Scientist: What is the target, and where does the antibody sit?

Colleague: It is a TusA family sulfurtransferase from Betaproteobacteria. The site spans its N-terminal segment, neighbouring strands and the end of a helix. Structures and binding outcomes here are all computed, not measured.

Scientist: The target sequence is MIEANLVVDASNKTCPLPVLYAKKALQTLSVNDTLLIICTDLKAEDDLKNFCKKKGHLYVSGELKDDKLFIILKKC

The starting Fv, with heavy (HC) and light (LC) chains each numbered sequentially, is VH: QVQLVQSGAEVKKPGASVKVSCRASGYILKDDASSWVRQAPGQGLEWMGWIHPSLSLTDYSQKLQGRVTMTTDTSTNTVYMELRTLQSDDTAVYYCARGGLRTFDEDDGRGMDVWGQGTTVTVSS VL: DVVMTQSPLSLPVTLGQPASISCRSSQSLLDGDGNNYLNWFQQGPGQSPRRLIYKASNRASGVPDRFSGSGSGTDFTLKISRVEAEDVGVYYCMQDRLLRLTFGGGTKVEIK

Predicted complex (target, then binder):
């Protein structure tokens, strides 16, 4: 079960694009909404964690499956 | 030109499985989500789930989790819905529809805008 | 899950007269982008559903301008300015604010 409000496809994108996509998508969401972002660049996990810490959002989880990284962020 | 054509009617006994196909033409199925919606006789629409092939994402309604599987064959531009362990209350018309997954791609106006003709599945004991 | 409640369940109408259908959601469908993620569908007798309205107030391609959607947050309305014979059928609201979609129970429109 996917508990999210919006999906962002960041497959085949590298720094800084996954963070930029996450930032733009979170701007369209309401506080407490969740975003599922799909990445193939494994460095994106640390970049997204740092972005969330800096901007006050929540990094909820990350799962590697089928060479894709499925990351859930929460707008705060 | 954009069209979804579904497989024909099925009659099944309780405990069996059914696999309904939905072939897309006029667009590339793997680049969008496909949803399945069913409608029991005299009842409303019930969302069953969606699949997005390019994103490797699938989600199902909680009611059907564990009994339903959605797959695709991108070479034939076709999506499949399989419902297992059929009961009499699974008797319904099953629809496929284009879209149903909200993505951040700035493309407006296409969610569940194209529907298949429906496939009647009858489950009788 | 978001619960969608429609009223009335049945709406007998006279040809040429206006009709109004209500949909209420258990939580706000208004997003941070200023859009309400509420859709309206029409299903004529023996037919597949057809999308009429998306994002609360935008008419889908090919939908006559006698159909209009309005509302925000939790309360939404579909209006038909002048009912025609082809408008008979069942109307459903649906939310796509969450990834798990939910439909309202439907409103049956009949010509009396």
């Amino acid at each position: 079960m996917i508990e999210a409000n919006l999906v962002v496809d960041a497959s085949n994108k590298t720094c800084p694009l996954p963070v930029l996509y996450a930032k733009k998508a979170l701007q369209t969401l309401s506080v407490n909404d969740t975003l599922l972002i799909i990445c193939t660049d494994l460095k994106a996990e640390d970049d997204l964690k740092n972005f969330c810490k800096k901007k006050g959002h929540l990094y909820v989880s990350g799962e590697l499956k089928d060479d894709k990284l499925f990351i859930i962020l929460k707008k705060c | 030109q954009v069209q979804l054509v579904q497989s024909g009617a099925e009659v099944k006994k309780p405990g069996a499985s059914v696999k309904v196909s939905c072939r897309a033409s006029g667009y590339i199925l793997k680049d969008d989500a496909s949803s399945w919606v069913r409608q029991a006789p005299g009842q409303g629409l019930e969302w069953m789930g969606w699949i997005h092939p390019s994103l490797s994402l699938t989600d199902y309604s909680q009611k059907l989790q564990g009994r339903v599987t959605m797959t695709t064959d991108t070479s034939t531009n076709t999506v499949y819905m399989e419902l297992r362990t059929l009961q009499s209350d699974d008797t319904a018309v099953y629809y496929c529809a284009r879209g149903g997954l909200r993505t951040f791609d700035e493309d407006d106006g296409r969610g569940m805008d194209v529907w298949g003709q429906g496939t009647t599945v009858t489950v009788s004991s | 899950d978001v619960v969608m409640t429609q009223s009335p369940l049945s709406l007998p109408v006279t040809l040429g007269q206006p009709a109004s259908i209500s949909c209420r959601s258990s939580q706000s469908l208004l997003d941070g982008d200023g859009n309400n993620y509420l859709n309206w569908f029409q299903q004529g007798p023996g037919q597949s559903p057809r999308r009429l309205i998306y994002k609360a107030s935008n008419r889908a391609s090919g939908v006559p301008d006698r159909f209009s959607g309005s509302g925000s947050g939790t309360d939404f309305t579909l209006k038909i300015s002048r009912v025609e014979a082809e408008d008979v059928g069942v109307y459903y609201c649906m939310q796509d604010r969450l990834l798990r979609l939910t439909f309202g129970g439907g409103t049956k429109v009949e010509i009396k």

Each step modifies the template, the best design so far. What about HC D59P with LC D31G/G32Q?

Colleague: HC Asp59 touches target Met1 and hydrogen-bonds to Ile2's backbone, while LC Asp31 and Gly32 hold target residues 28 to 30. The predicted effect is strongly negative. No reliable pose emerges, and the replacements share the suspicion.

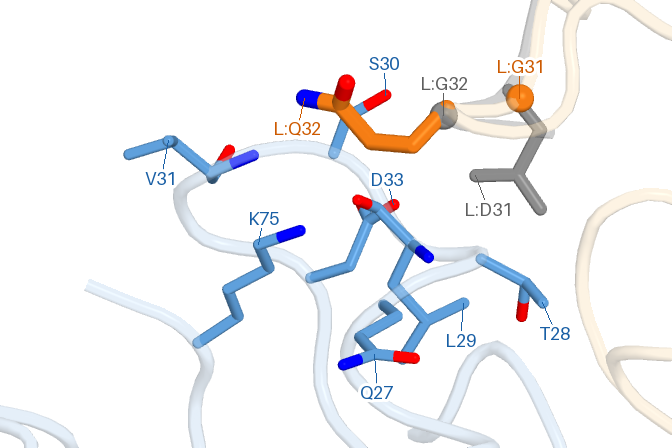
LC D31G/G32Q overlaid on the template's pose near target Thr28, Leu29 and Ser30, with old side chains gray, new ones orange and target residues blue. These views use one predicted model apiece and draw its polar contacts as dashes; some don't hold up in repeat predictions, and the text doesn't count them.

Scientist: And HC D59K alone?

Colleague: This reverses the charge beside target Met1 and Ile2, with a negative predicted effect. Lysine keeps the hydrogen bond but loses the packing, perhaps because the target's amino terminus prefers an acid nearby.

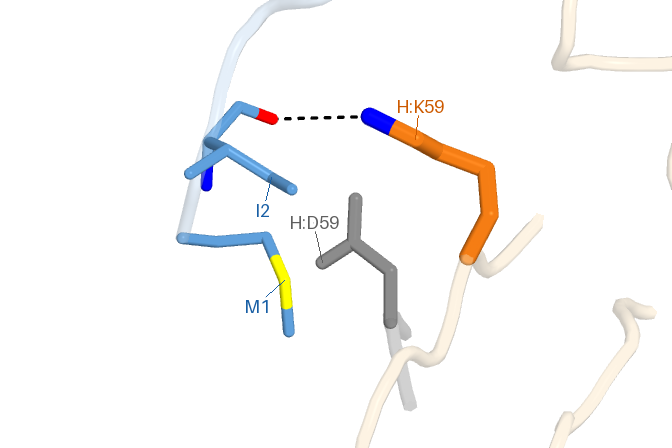
HC D59K beside target Met1 and Ile2.

Scientist: HC L57V/R102H/T103V?

Colleague: Leu57 lies against target Val7, Leu36, Ile38 and Phe70. Arg102 touches Leu6 and pairs backbones with Val7, which Thr103 also touches. The prediction is negative. The antibody shifts toward target Pro16, Val19, Leu20 and Lys23, possibly because shortening Leu57 loosens a hydrophobic anchor, though no replacement is isolated.

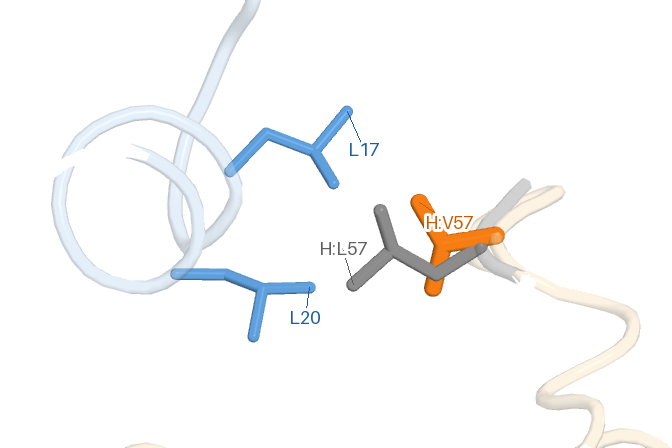
HC L57V near target Leu17 and Leu20, with the old binder overlaid on the new pose.

Scientist: What does HC D59V do?

Colleague: It removes the carboxylate at target Met1 and Ile2, and the predicted effect is very negative. Valine makes no stable contact, and HC Leu57 loses target Val7. A side chain unable to hydrogen-bond apparently suits this spot poorly.

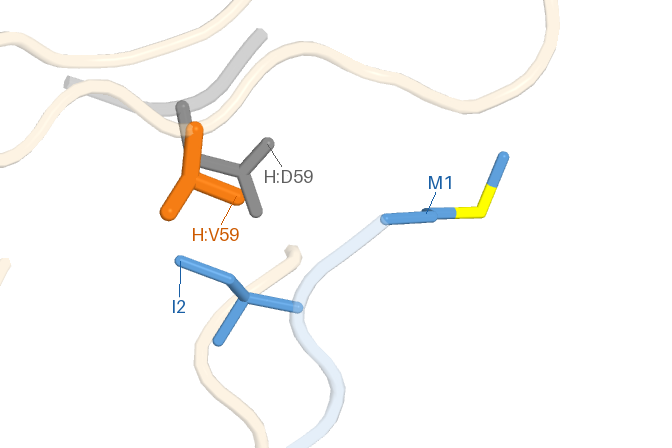
HC D59V with target Met1 and Ile2.

Scientist: HC L55F/L101F with LC L99G?

Colleague: HC Leu55 touches target Asp9 and Ile38, and Leu101 touches Val7. LC Leu99 covers Ala4, Asn5 and Val7, bonding to Ala4's backbone. A large negative effect is predicted, without a dependable pose. The rings may crowd the strand, or glycine may leave a cavity.

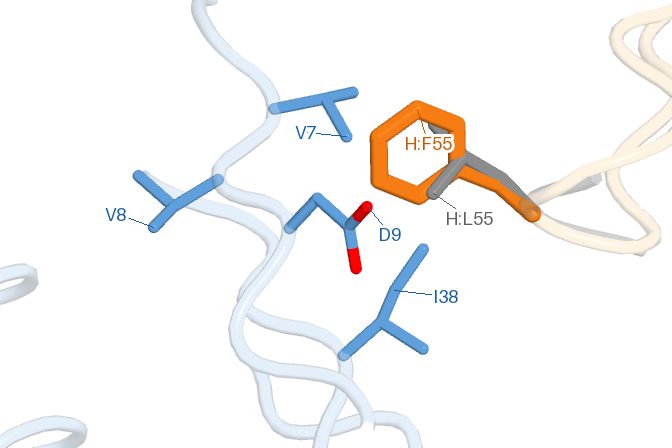
HC L55F overlaid on the template's pose near target Asp9 and Ile38.

Scientist: HC S56D/T103P with LC L99F?

Colleague: HC Ser56 meets target Lys68, while HC Thr103 and LC Leu99 both touch Val7. The predicted effect is sharply negative, and the pose becomes uncertain. Proline might distort CDR-H3 between its backbone bonds, but the causes cannot be separated.

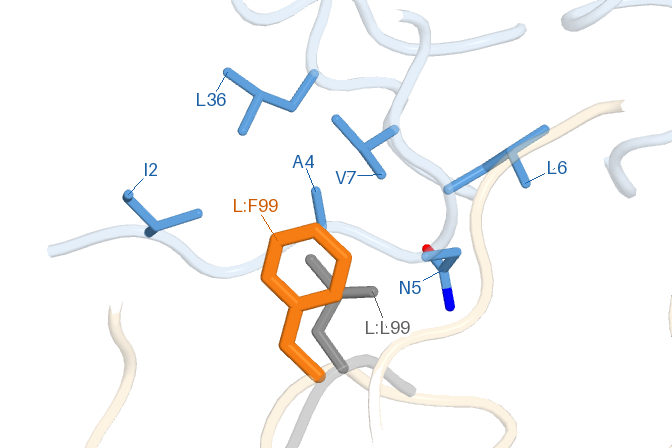
LC L99F near target Ala4, Asn5 and Val7.

Scientist: HC L101V?

Colleague: Leu101 rests on target Val7. The predicted effect is positive, so this becomes the template. Valine retains that contact, while HC Thr103 loses it and LC Asp31 loses its bond to target Ser30. The contacts don't explain the gain.

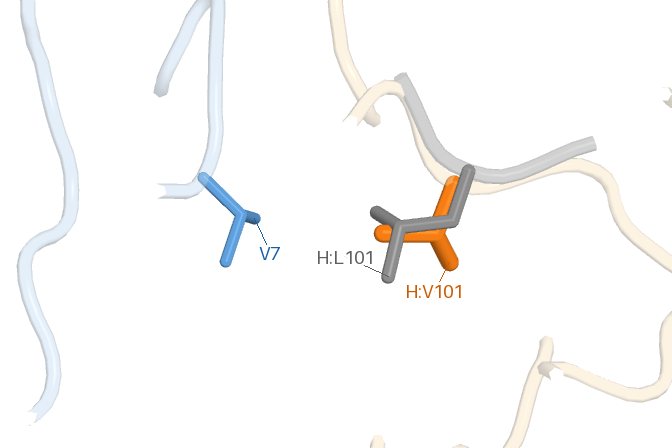
HC L101V against target Val7.

Scientist: HC F104W?

Colleague: Phe104 sits between strand and helix, touching target Leu6, Val8, Lys24 and Ala25 and pairing backbones with Val7. The prediction comes out negative. Tryptophan keeps all that and adds target Tyr21, so the contacts leave the loss unexplained.

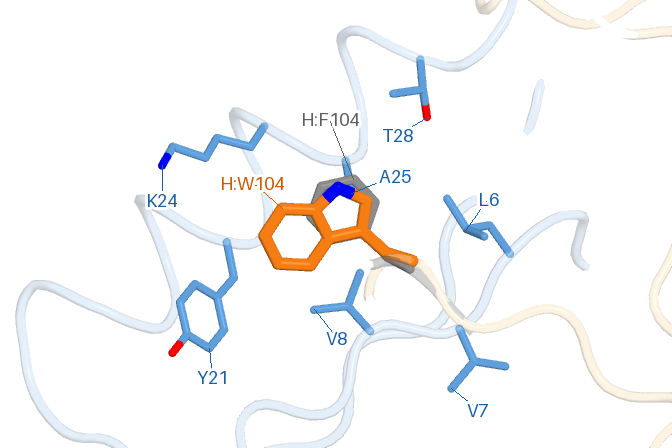
HC F104W among target Leu6, Val8, Tyr21, Lys24 and Ala25.

Scientist: LC D31Y?

Colleague: Asp31 touches target Leu29, near the like charge of target Asp33. The predicted effect is heavily negative. Tyrosine removes that repulsion and adds target Asn5 and Thr28, but LC Asp33 stops packing against Thr28. The ring may displace CDR-L1.

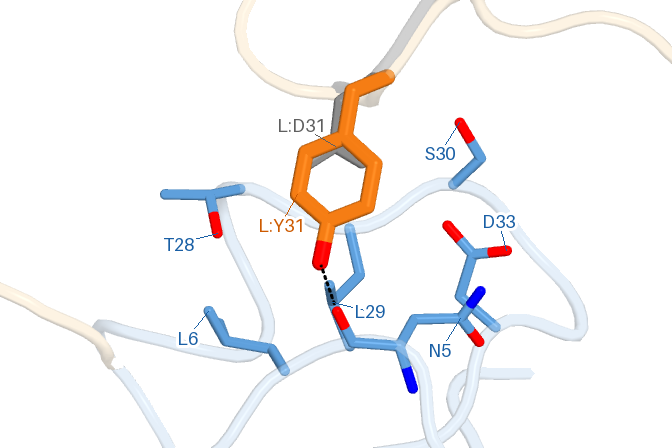
LC D31Y near target Asn5, Thr28 and Leu29.

Scientist: HC F104W with LC D31E/G32Q?

Colleague: Phe104 lies between strand and helix, Asp31 touches target Leu29, and Gly32 pairs backbones with Thr28. Together they give a negative predicted effect. Tryptophan reaches Tyr21, and both LC replacements bond to Ser30, but the Thr28 backbone bond disappears and the charge repulsion remains. Either may contribute.

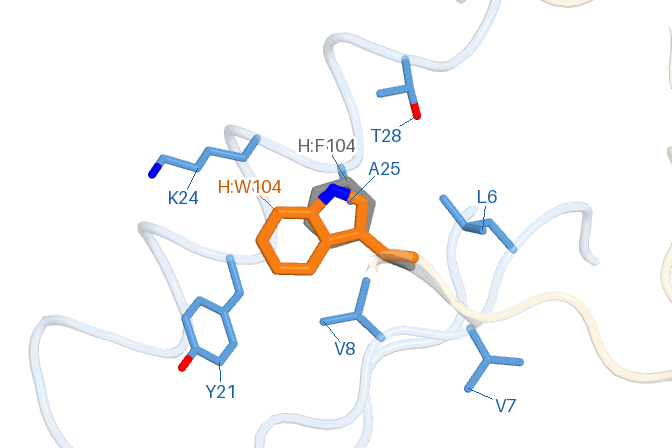
HC F104W near target Tyr21, Lys24 and Ala25.

Scientist: HC D59Y/R102I with LC L30N?

Colleague: HC Asp59 holds target Met1 and Ile2, Arg102 runs along Asn5 to Val7, and LC Leu30 only grazes Ser30. The predicted effect is severely negative, leaving no trustworthy pose. Losing Asp59 is a plausible contributor, given its single replacements.

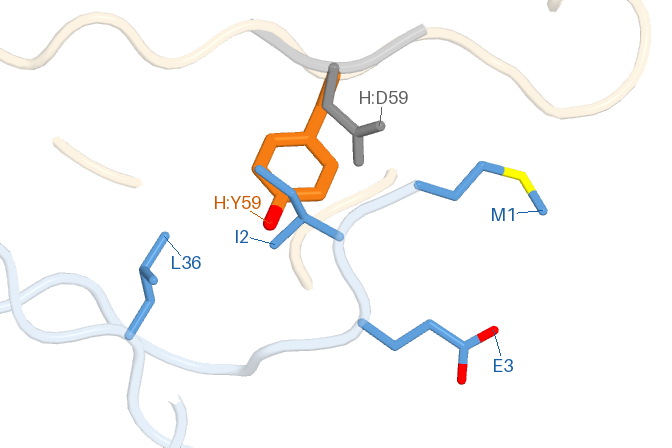
HC D59Y overlaid on the template's pose near target Met1 and Ile2.

Scientist: HC T103V by itself?

Colleague: Thr103 now just brushes target Leu6 and Val7. Here the predicted effect is positive, and the template takes it up. Val103 packs against Val7, while HC Val101 eases away. Swapping a hydroxyl for a methyl probably suits this nonpolar neighbour.

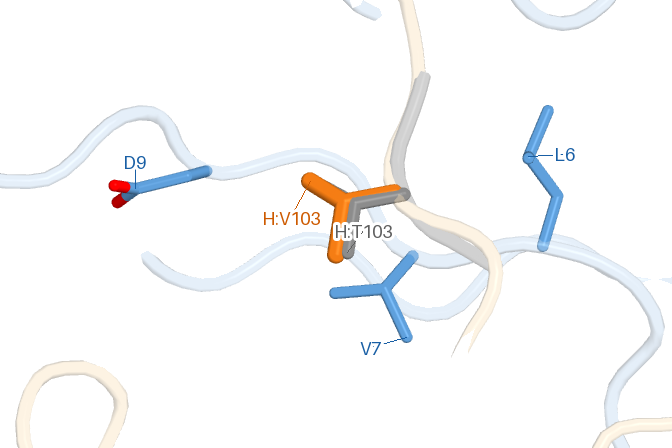
HC T103V beside target Leu6 and Val7.

Scientist: HC H52R/V101L/F104W?

Colleague: His52 has no lasting contact, Val101 skims target Val7, and Phe104 lies between strand and helix. The predicted effect is positive, and all three carry forward. Leu101 regains Val7, Trp104 adds Tyr21, and LC Leu99 gains Leu6, while Arg52 stays free and contacts with Lys68 loosen. Tryptophan alone was unfavorable earlier, so its context may matter, but no single replacement earns the credit.

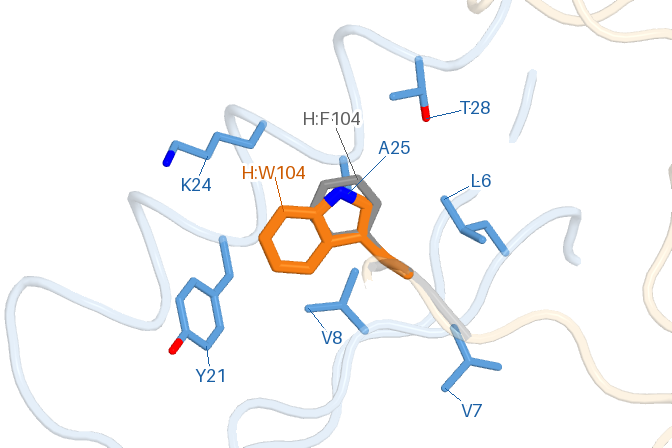
HC F104W amid target Leu6, Val8, Tyr21, Lys24 and Ala25.

Scientist: HC D59S/W104L with LC R97S?

Colleague: Asp59 holds the target's N-terminus and Trp104 spans strand and helix. LC Arg97 bonds to target Asn5 and Ser30 and forms a salt bridge with target Asp33. The predicted effect is negative. Ser59 hardly reaches Met1, Leu104 loses Leu6 and Tyr21, and Ser97 keeps only Asn5. New salt bridges elsewhere apparently cannot compensate.

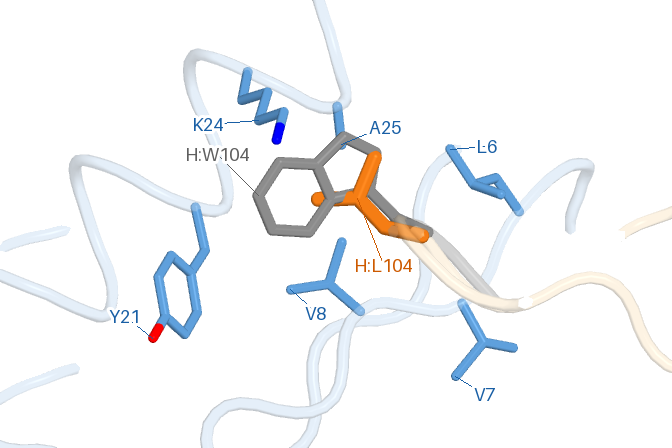
HC W104L near target Val8, Lys24 and Ala25.

Scientist: LC L99F?

Colleague: Leu99 covers target Ala4 through Val7 and bonds to Ala4's backbone. The prediction is negative. Phenylalanine reaches Ile2 but loses that bond, and HC Asp59 releases Met1 and Ile2. The ring probably crowds the N-terminal segment.

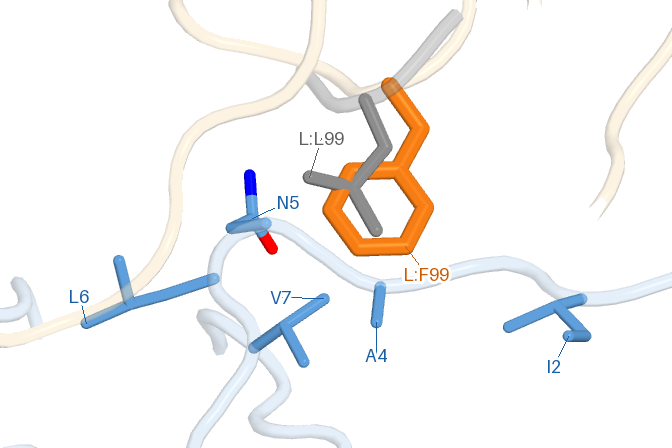
LC L99F near target Ile2, Ala4 and Val7.

Scientist: Which design comes out best?

Colleague: The one with HC H52R/T103V/F104W, its Leu101 restored. Its predicted effect over the start is strongly positive, with a confidently modelled interface: VH: QVQLVQSGAEVKKPGASVKVSCRASGYILKDDASSWVRQAPGQGLEWMGWIRPSLSLTDYSQKLQGRVTMTTDTSTNTVYMELRTLQSDDTAVYYCARGGLRVWDEDDGRGMDVWGQGTTVTVSS VL: DVVMTQSPLSLPVTLGQPASISCRSSQSLLDGDGNNYLNWFQQGPGQSPRRLIYKASNRASGVPDRFSGSGSGTDFTLKISRVEAEDVGVYYCMQDRLLRLTFGGGTKVEIK

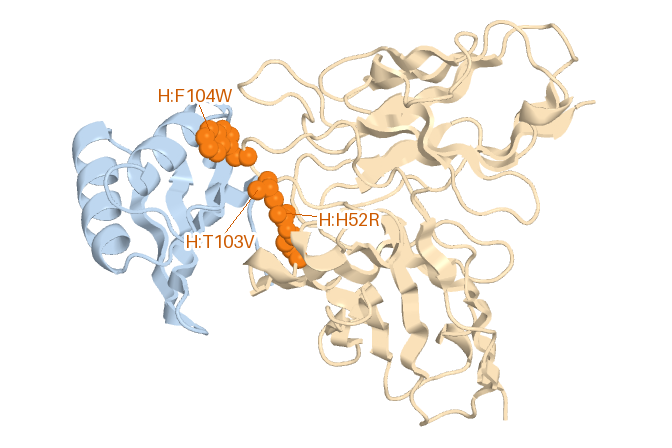
The final complex, target pale blue and binder pale orange, with side chains that differ from the start as orange spheres.

Scientist: So what does this target want?

Colleague: The predictions favor nonpolar side chains around target Val7, from HC Leu57, Leu101 and Val103 and LC Leu99, with HC 102 and 104 pairing to its backbone. They favor an aromatic at HC 104, though tryptophan succeeds only alongside other replacements. At the edges, the best design keeps HC Asp59 at the N-terminus, LC Arg97 at target Asp33, and compact LC Asp31 and Gly32 at the helix end. The predictions disfavor replacing HC Asp59 or putting bulky rings at LC 31 or 99, even when those rings add contacts.